# Nanobody replacements against a heme utilization protein

The surface covered by the nanobody in this study was a stretch of β-strands and adjoining loop residues on a heme utilization protein, possibly a single domain of it. Nothing was measured: structures were predicted, and each outcome reflected how a model rated that variant's interface.

Target: MEATMIRQAAVVLAAVGSVMAAGMAQAASFDGNWSVLLTTSKGNCDKAYRFPVLVSGGRISYAGQSGATAQGGVNPSGQVSARFARGGDTLAASGRVKGDFGMGTWQSPTRECAGSWTAEKR

Starting nanobody: QVQLQESGGGLVQAGGSLRLSCAASGNTFYINRMGWYRQAPGKEREFVAGILRNGDTRYADSVKGRFTISRDNAKNTVYLQMNSLKPEDTAVYYCAVVKLGGPGSVDFDLYWGQGTQVTVSS

Here is the predicted structure of the unmutated complex.
Amino acid sequence: MEATMIRQAAVVLAAVGSVMAAGMAQAASFDGNWSVLLTTSKGNCDKAYRFPVLVSGGRISYAGQSGATAQGGVNPSGQVSARFARGGDTLAASGRVKGDFGMGTWQSPTRECAGSWTAEKR
Amino acid sequence: QVQLQESGGGLVQAGGSLRLSCAASGNTFYINRMGWYRQAPGKEREFVAGILRNGDTRYADSVKGRFTISRDNAKNTVYLQMNSLKPEDTAVYYCAVVKLGGPGSVDFDLYWGQGTQVTVSS
């Protein structure tokens, strides 16, 4: 089934799609390239660090130049949960997106740092 | 409740310059991101430039080097200096702001202005 159906199909499909695709249609509304700014409030990490991510089908991937990996995503209501890893360093982030903007918090147990993030859709 | 008033649009020859202004009024506590978007006839609205309360800026690739965003936090006003204008810059330009829910909150709301026309003749 093509992607055009989901708005209304969400009403009827909620009955049928108790198994289906409702998340995919709503997750696509946040799909695209995002610029993320991390700001450190605890620890001695960089005060600010900006990097790109890609959201596709609600899944978050790191789109920068390093070999970092990402897991997690954006659910249909705009809730964000993600984990990034590179080498031995890890970072967990959570928050929310609406329209073209997002914000939340992050922490890195391996770096003993934490702070906030904002994101803007390109 | 935030009200946004754009000004500075108009007709200009290719290669010329314009400066847009947008003043925010009403409940302006916790305004963070201020920015500009544009919509040309028959196209979707696109991001042009944004500036966070801490001064961090971001630009669409198509305007980098030609446009400069700045803000005056005391006046709750954002500016867009547009130099080296091209016919492709013709669009309605919209001011947009993000208002945060308060200290420690991850809630936020987006507010949009009504737009100002920029027309670049060849």

Numbering was sequential along each chain, without an antibody scheme. Every replacement was made in the binder, and each trial was compared with the parent, the best design up to that point. The starting design could not be placed reliably on the target.

## CDR1 and CDR3

Trial 1 combined R33A in CDR1 with D107W in CDR3, removing opposite charges that had no assignable partners. The modelled interface deteriorated, and the placement stayed uncertain.

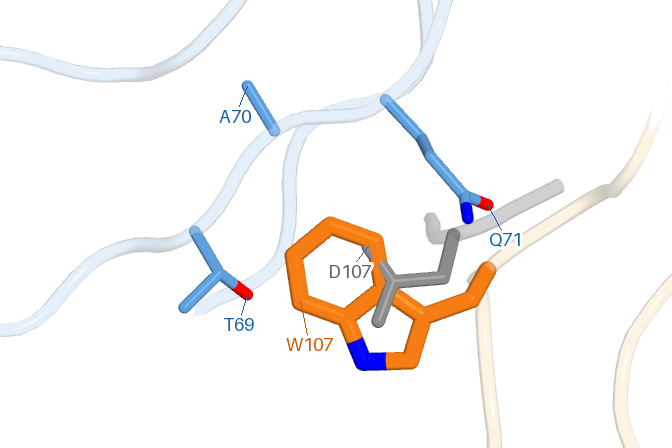
D107W near target Thr69, Ala70 and Gln71, with the parent overlaid on the new pose, the old side chain gray, the new one orange and target residues blue. The close-ups each come from a single predicted structure, whose polar contacts are dashed; the text follows the consensus of the predictions, so the two can differ.

Trial 2 exchanged Arg33 and CDR3's Asp109, neither with known contacts, for leucine and tyrosine (R33L, D109Y). This too made the modelled interface deteriorate, with no dependable pose to show why.

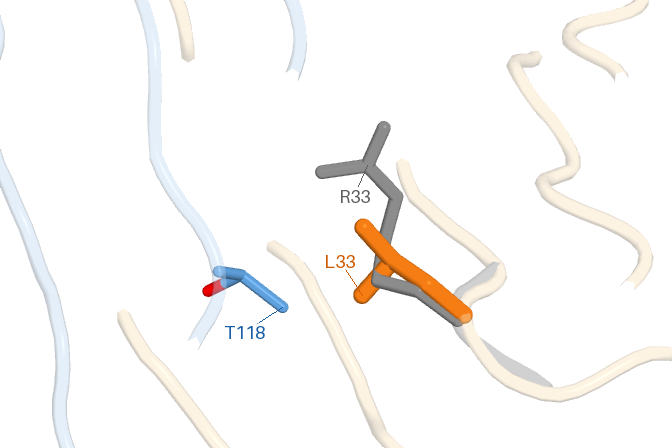
R33L near target Thr118, with the parent overlaid.

In trial 3, R33I accompanied F108Y, which added a hydroxyl to a CDR3 ring whose partners were unknown. The modelled interface deteriorated, and neither new residue could be located with confidence.

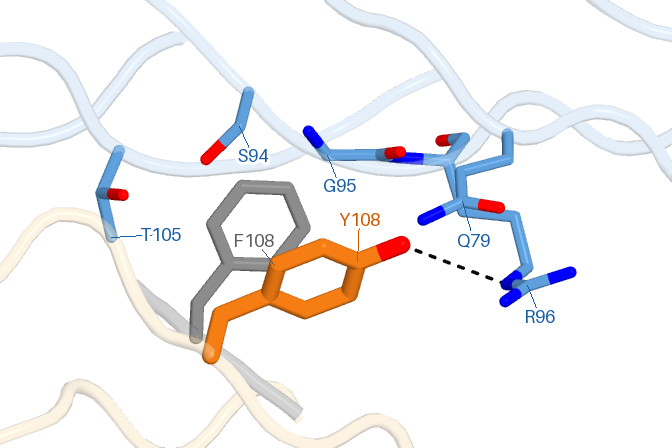
F108Y near target Gln79, Ser94, Gly95, Arg96 and Thr105, with the parent overlaid.

## CDR2 and its neighbouring loops

Trial 4 paired F108Y with G50L, putting a branched side chain on a CDR2 glycine that had no established contact. A deterioration in the modelled interface followed, and the docking remained unresolved.

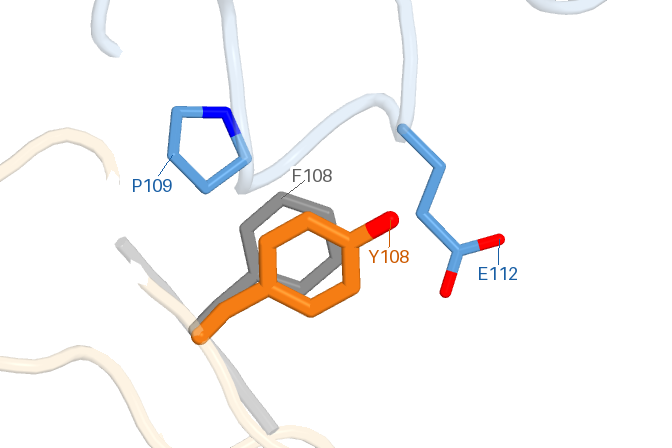
F108Y near target Pro109 and Glu112, with the parent overlaid.

Trial 5 turned Arg33 and CDR2's Arg58, both without known partners, into smaller, neutral polar residues (R33N, R58T). The modelled interface deteriorated, leaving no trustworthy contacts to interpret.

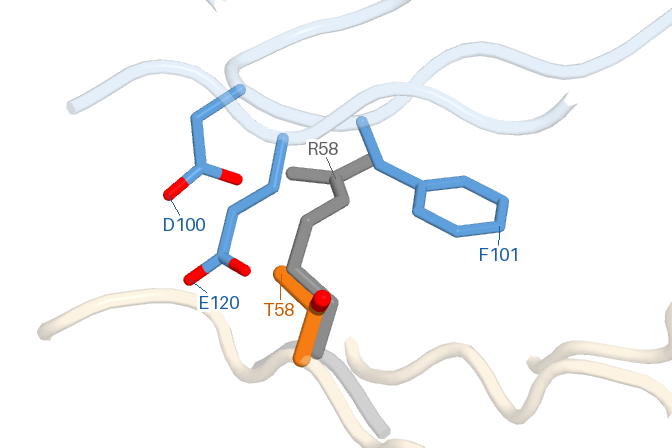
R58T near target Asp100, Phe101 and Glu120, with the parent overlaid.

Trial 6 shortened Arg58 and enlarged CDR3's Val98 (R58N, V98F), whose contacts were likewise undefined. Again the modelled interface deteriorated without a settled pose.

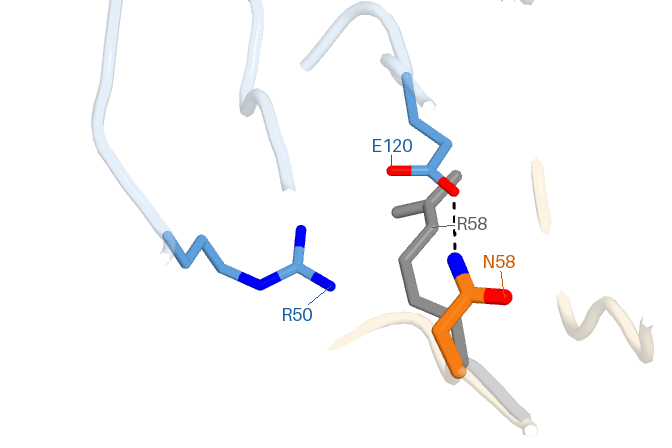
R58N near target Arg50 and Glu120, with the parent overlaid.

Trial 7 returned to the two unplaced arginines with R33A and R58N. The modelled interface deteriorated and the pose stayed doubtful. As in trial 5, shedding both positive charges had not been enough.

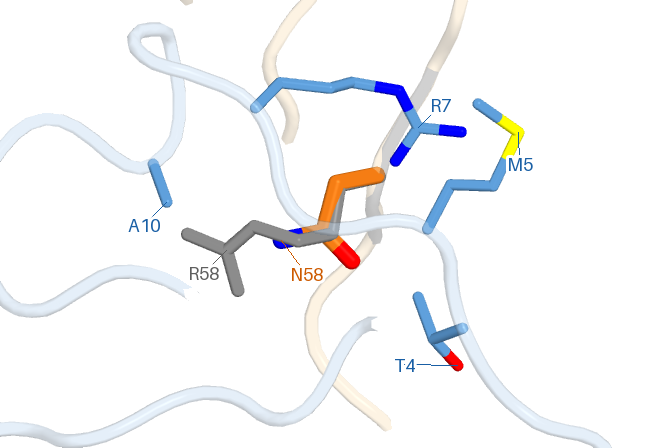
R58N near target Thr4, Met5, Arg7 and Ala10, with the parent overlaid.

## Side-chain size around CDR3

Trial 8 put leucine in place of Arg33 and Val98 (R33L, V98L), neither yet tied to a target residue. The result was a deteriorated modelled interface, with no firm geometry to explain it.

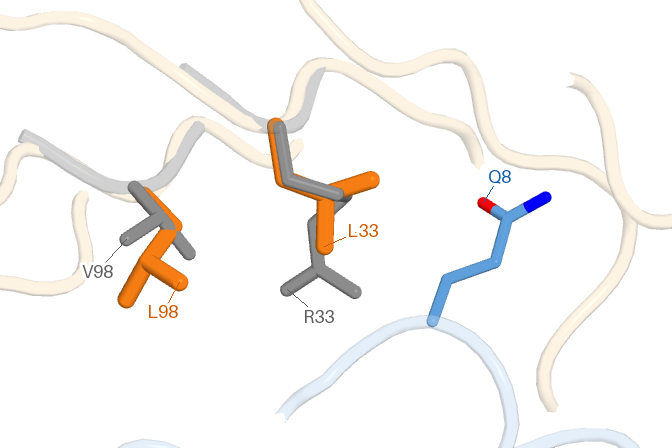
R33L and V98L with target Gln8, the parent overlaid.

Trial 9 rewrote an unplaced stretch of CDR3 through D107W, F108I, D109G and L110W, trading its acidic character for hydrophobic bulk and a flexible glycine. The modelled interface deteriorated, and no credible pose emerged.

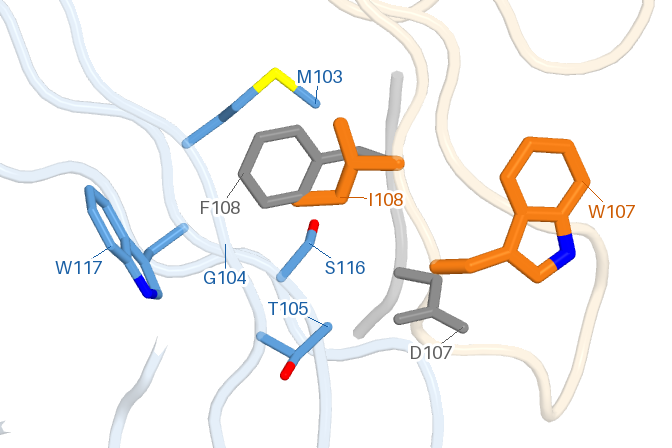
F108I and D107W near target Met103, Gly104, Thr105, Ser116 and Trp117, with the parent overlaid.

Trial 10 kept the charge at position 33 but removed the ring at 108 (R33K, F108G), both still lacking assigned contacts. Here the modelled interface also deteriorated, and the placement was unreliable.

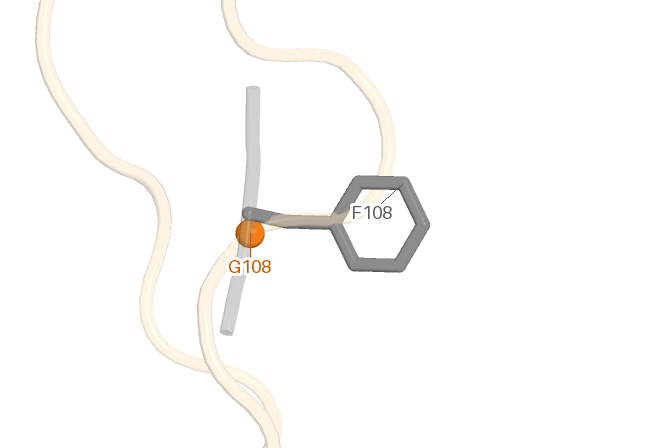
F108G with the parent overlaid and no target residue close enough to draw.

Trial 11 added a ring at Gly50 and took one from Phe108 (G50F, F108L), again at positions with undetermined partners. The modelled interface deteriorated amid the same uncertainty, so the starting design remained the parent.

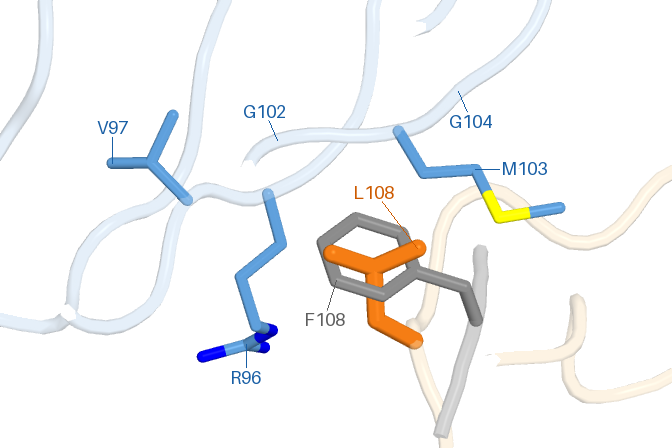
F108L near target Arg96, Val97, Gly102, Met103 and Gly104, with the parent overlaid.

Trial 12 made the conservative CDR3 replacements V106T and L110I, whose original residues had no defined contacts. The modelled interface improved greatly, and this design became the parent. Binder Thr106 lay against target Gly95 and Gly104, while Ile110 rested on target Lys98. Glycines leave room for a compact side chain to approach a strand, and isoleucine can lean on lysine's hydrocarbon stem. These small changes may have helped seat CDR3, though their contributions could not be separated.

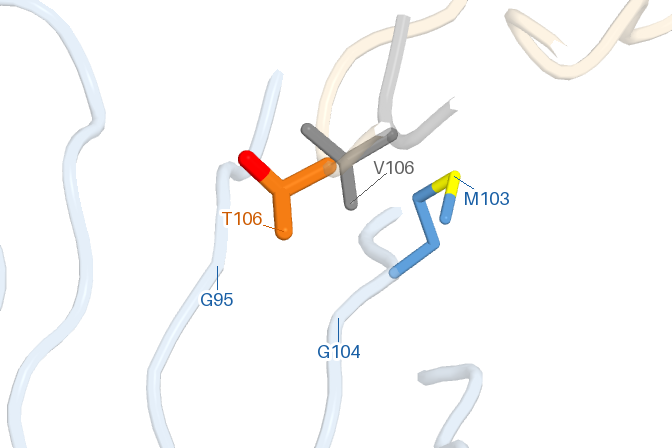
V106T beside target Gly95, Met103 and Gly104.

## CDR2 and the target's C-terminus

Trial 13 introduced R53W and R58Y. Binder Arg53 had no consistent partner, while Arg58 pressed against target Arg122, bringing like charges together. The modelled interface improved, and both replacements were carried forward.

Tyr58 packed against target Glu120 and Arg122, whereas Trp53 found no lasting contact. Swapping a repelling charge for a ring able to lie along these long side chains was a plausible reason, although R58Y was not tested alone. The gain came despite the loss of salt bridges from binder Arg33 to target Glu120 and binder Asp107 to target Arg96, and of Thr106's contact with Gly95.

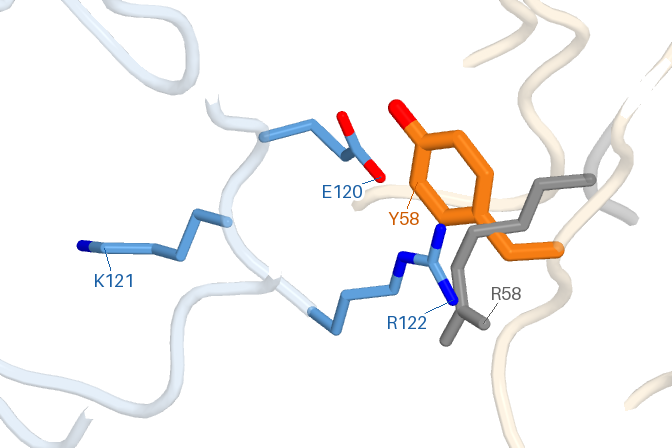
R58Y beside target Glu120, Lys121 and Arg122.

## The patch at target Phe101 and Met103

Trial 14 combined N32L in CDR1 with S105Y in CDR3. Binder Asn32 had only grazed target Phe101, and Ser105 had just brushed target Met103. The modelled interface deteriorated, and the parent was kept.

Leu32 and Tyr105 packed against those same respective partners, and binder Phe108 gained contact with target Arg96. However, binder Asp109 lost its salt bridge to target Lys98. The bulky tyrosine may have shifted CDR3, costing more than the added packing returned.

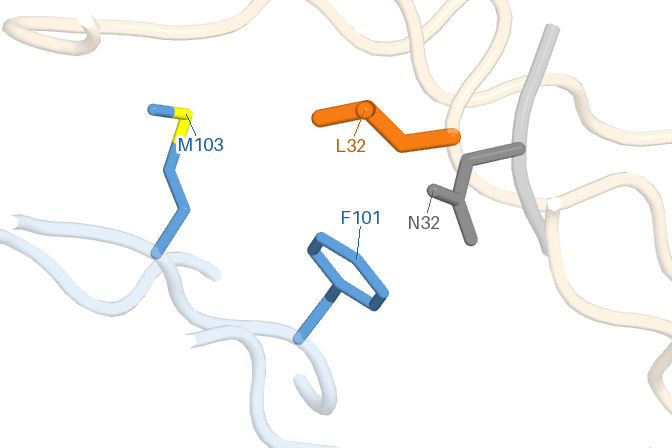
N32L beside target Phe101 and Met103.

Trial 15 brought together F29S, N32L, L100M and I110Q. In CDR1, Phe29 had no regular partner and Asn32 skimmed target Phe101. In CDR3, Leu100 packed on target Met103, and Ile110 lightly met target Lys98, Gly99 and Asp100. With these replacements the modelled interface improved, giving a new parent.

Leu32 settled against Phe101 and binder Met100 kept the contact with Met103, while Ser29 and Gln110 had no persistent partners. Elsewhere, binder Trp53 reached target Leu37 and Phe108 reached Arg96. Hydrophobic residues on the hydrophobic patch, with polar ones at little-used positions, probably suited this surface. Since N32L appeared in both this trial and trial 14, its companions evidently mattered, and it could not be credited alone.

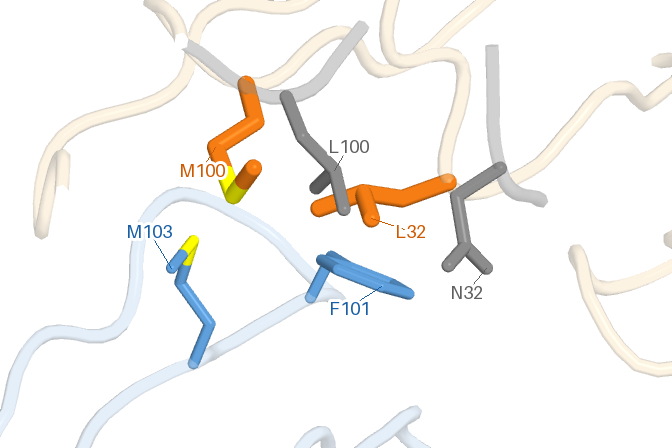
L100M and N32L beside target Phe101 and Met103.

## CDR2 beside target Glu120

Trial 16 tested L52F and Y58N. Binder Leu52 had packed against target Glu120, and Tyr58 against Glu120 and Arg122. The modelled interface deteriorated sharply, and neither replacement was kept.

Phe52 touched target Phe101, Thr118 and Glu120. Asn58 met target Arg50 and hydrogen-bonded to Glu120 and Arg122, which binder Phe47 now also touched. Binder Arg33 switched its salt bridge from target Asp100 to Glu120, Tyr37 lost its hydrogen bond to Asp100, and Trp53 left Leu37. The pair seemed to have shifted the binder, and the new contacts apparently did not repay the loss of its hold on Asp100.

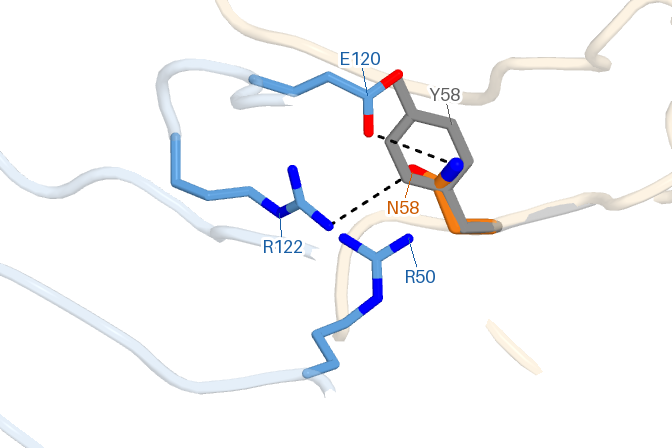
Y58N beside target Arg50, Glu120 and Arg122, with the parent overlaid.

## The assembled interface

The best design came from trial 15 and differed from the start by F29S, N32L, R53W, R58Y, L100M, V106T and L110Q. Its modelled interface was greatly improved and confidently placed.

Final nanobody: QVQLQESGGGLVQAGGSLRLSCAASGNTSYILRMGWYRQAPGKEREFVAGILWNGDTYYADSVKGRFTISRDNAKNTVYLQMNSLKPEDTAVYYCAVVKMGGPGSTDFDQYWGQGTQVTVSS

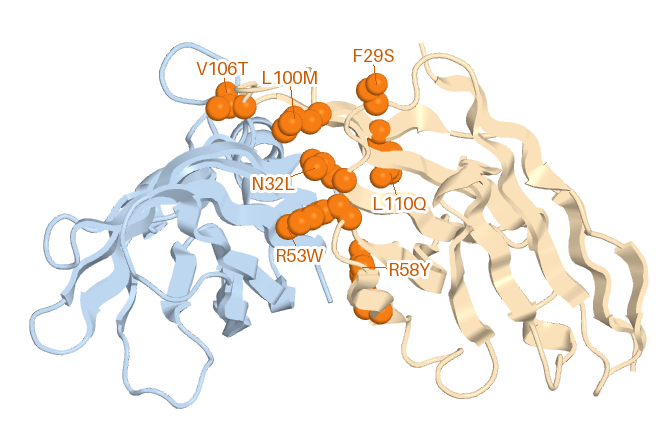
The final complex, with the target pale blue, the binder pale orange and side chains that differ from the start as orange spheres.

The predictions favored a hydrophobic core on the target's strands. Binder Phe108 spanned target Arg96 to Lys98 and Phe101 to Met103, with a backbone hydrogen bond to Lys98. Binder Leu32 and Val98 covered Phe101, and Met100 covered Met103. In CDR2, the favored design had leucine at 52 against Glu120, and aromatics at 53 for Leu37 and at 58 for Glu120 and Arg122.

Around that core, the predictions favored complementary polar groups: binder Asp107 and Asp109 for target Lys98, Asp56 for Arg50, and Arg33 and framework Tyr37 for Asp100, with Arg33 also packing on Phe101. Replacing Arg33 or Phe108 never helped, although those trials all carried other replacements and lacked reliable poses. The predictions argued against a positive charge facing Arg122, and against combinations that added bulk at 52 or 105 while giving up the salt bridges to target Asp100 or Lys98.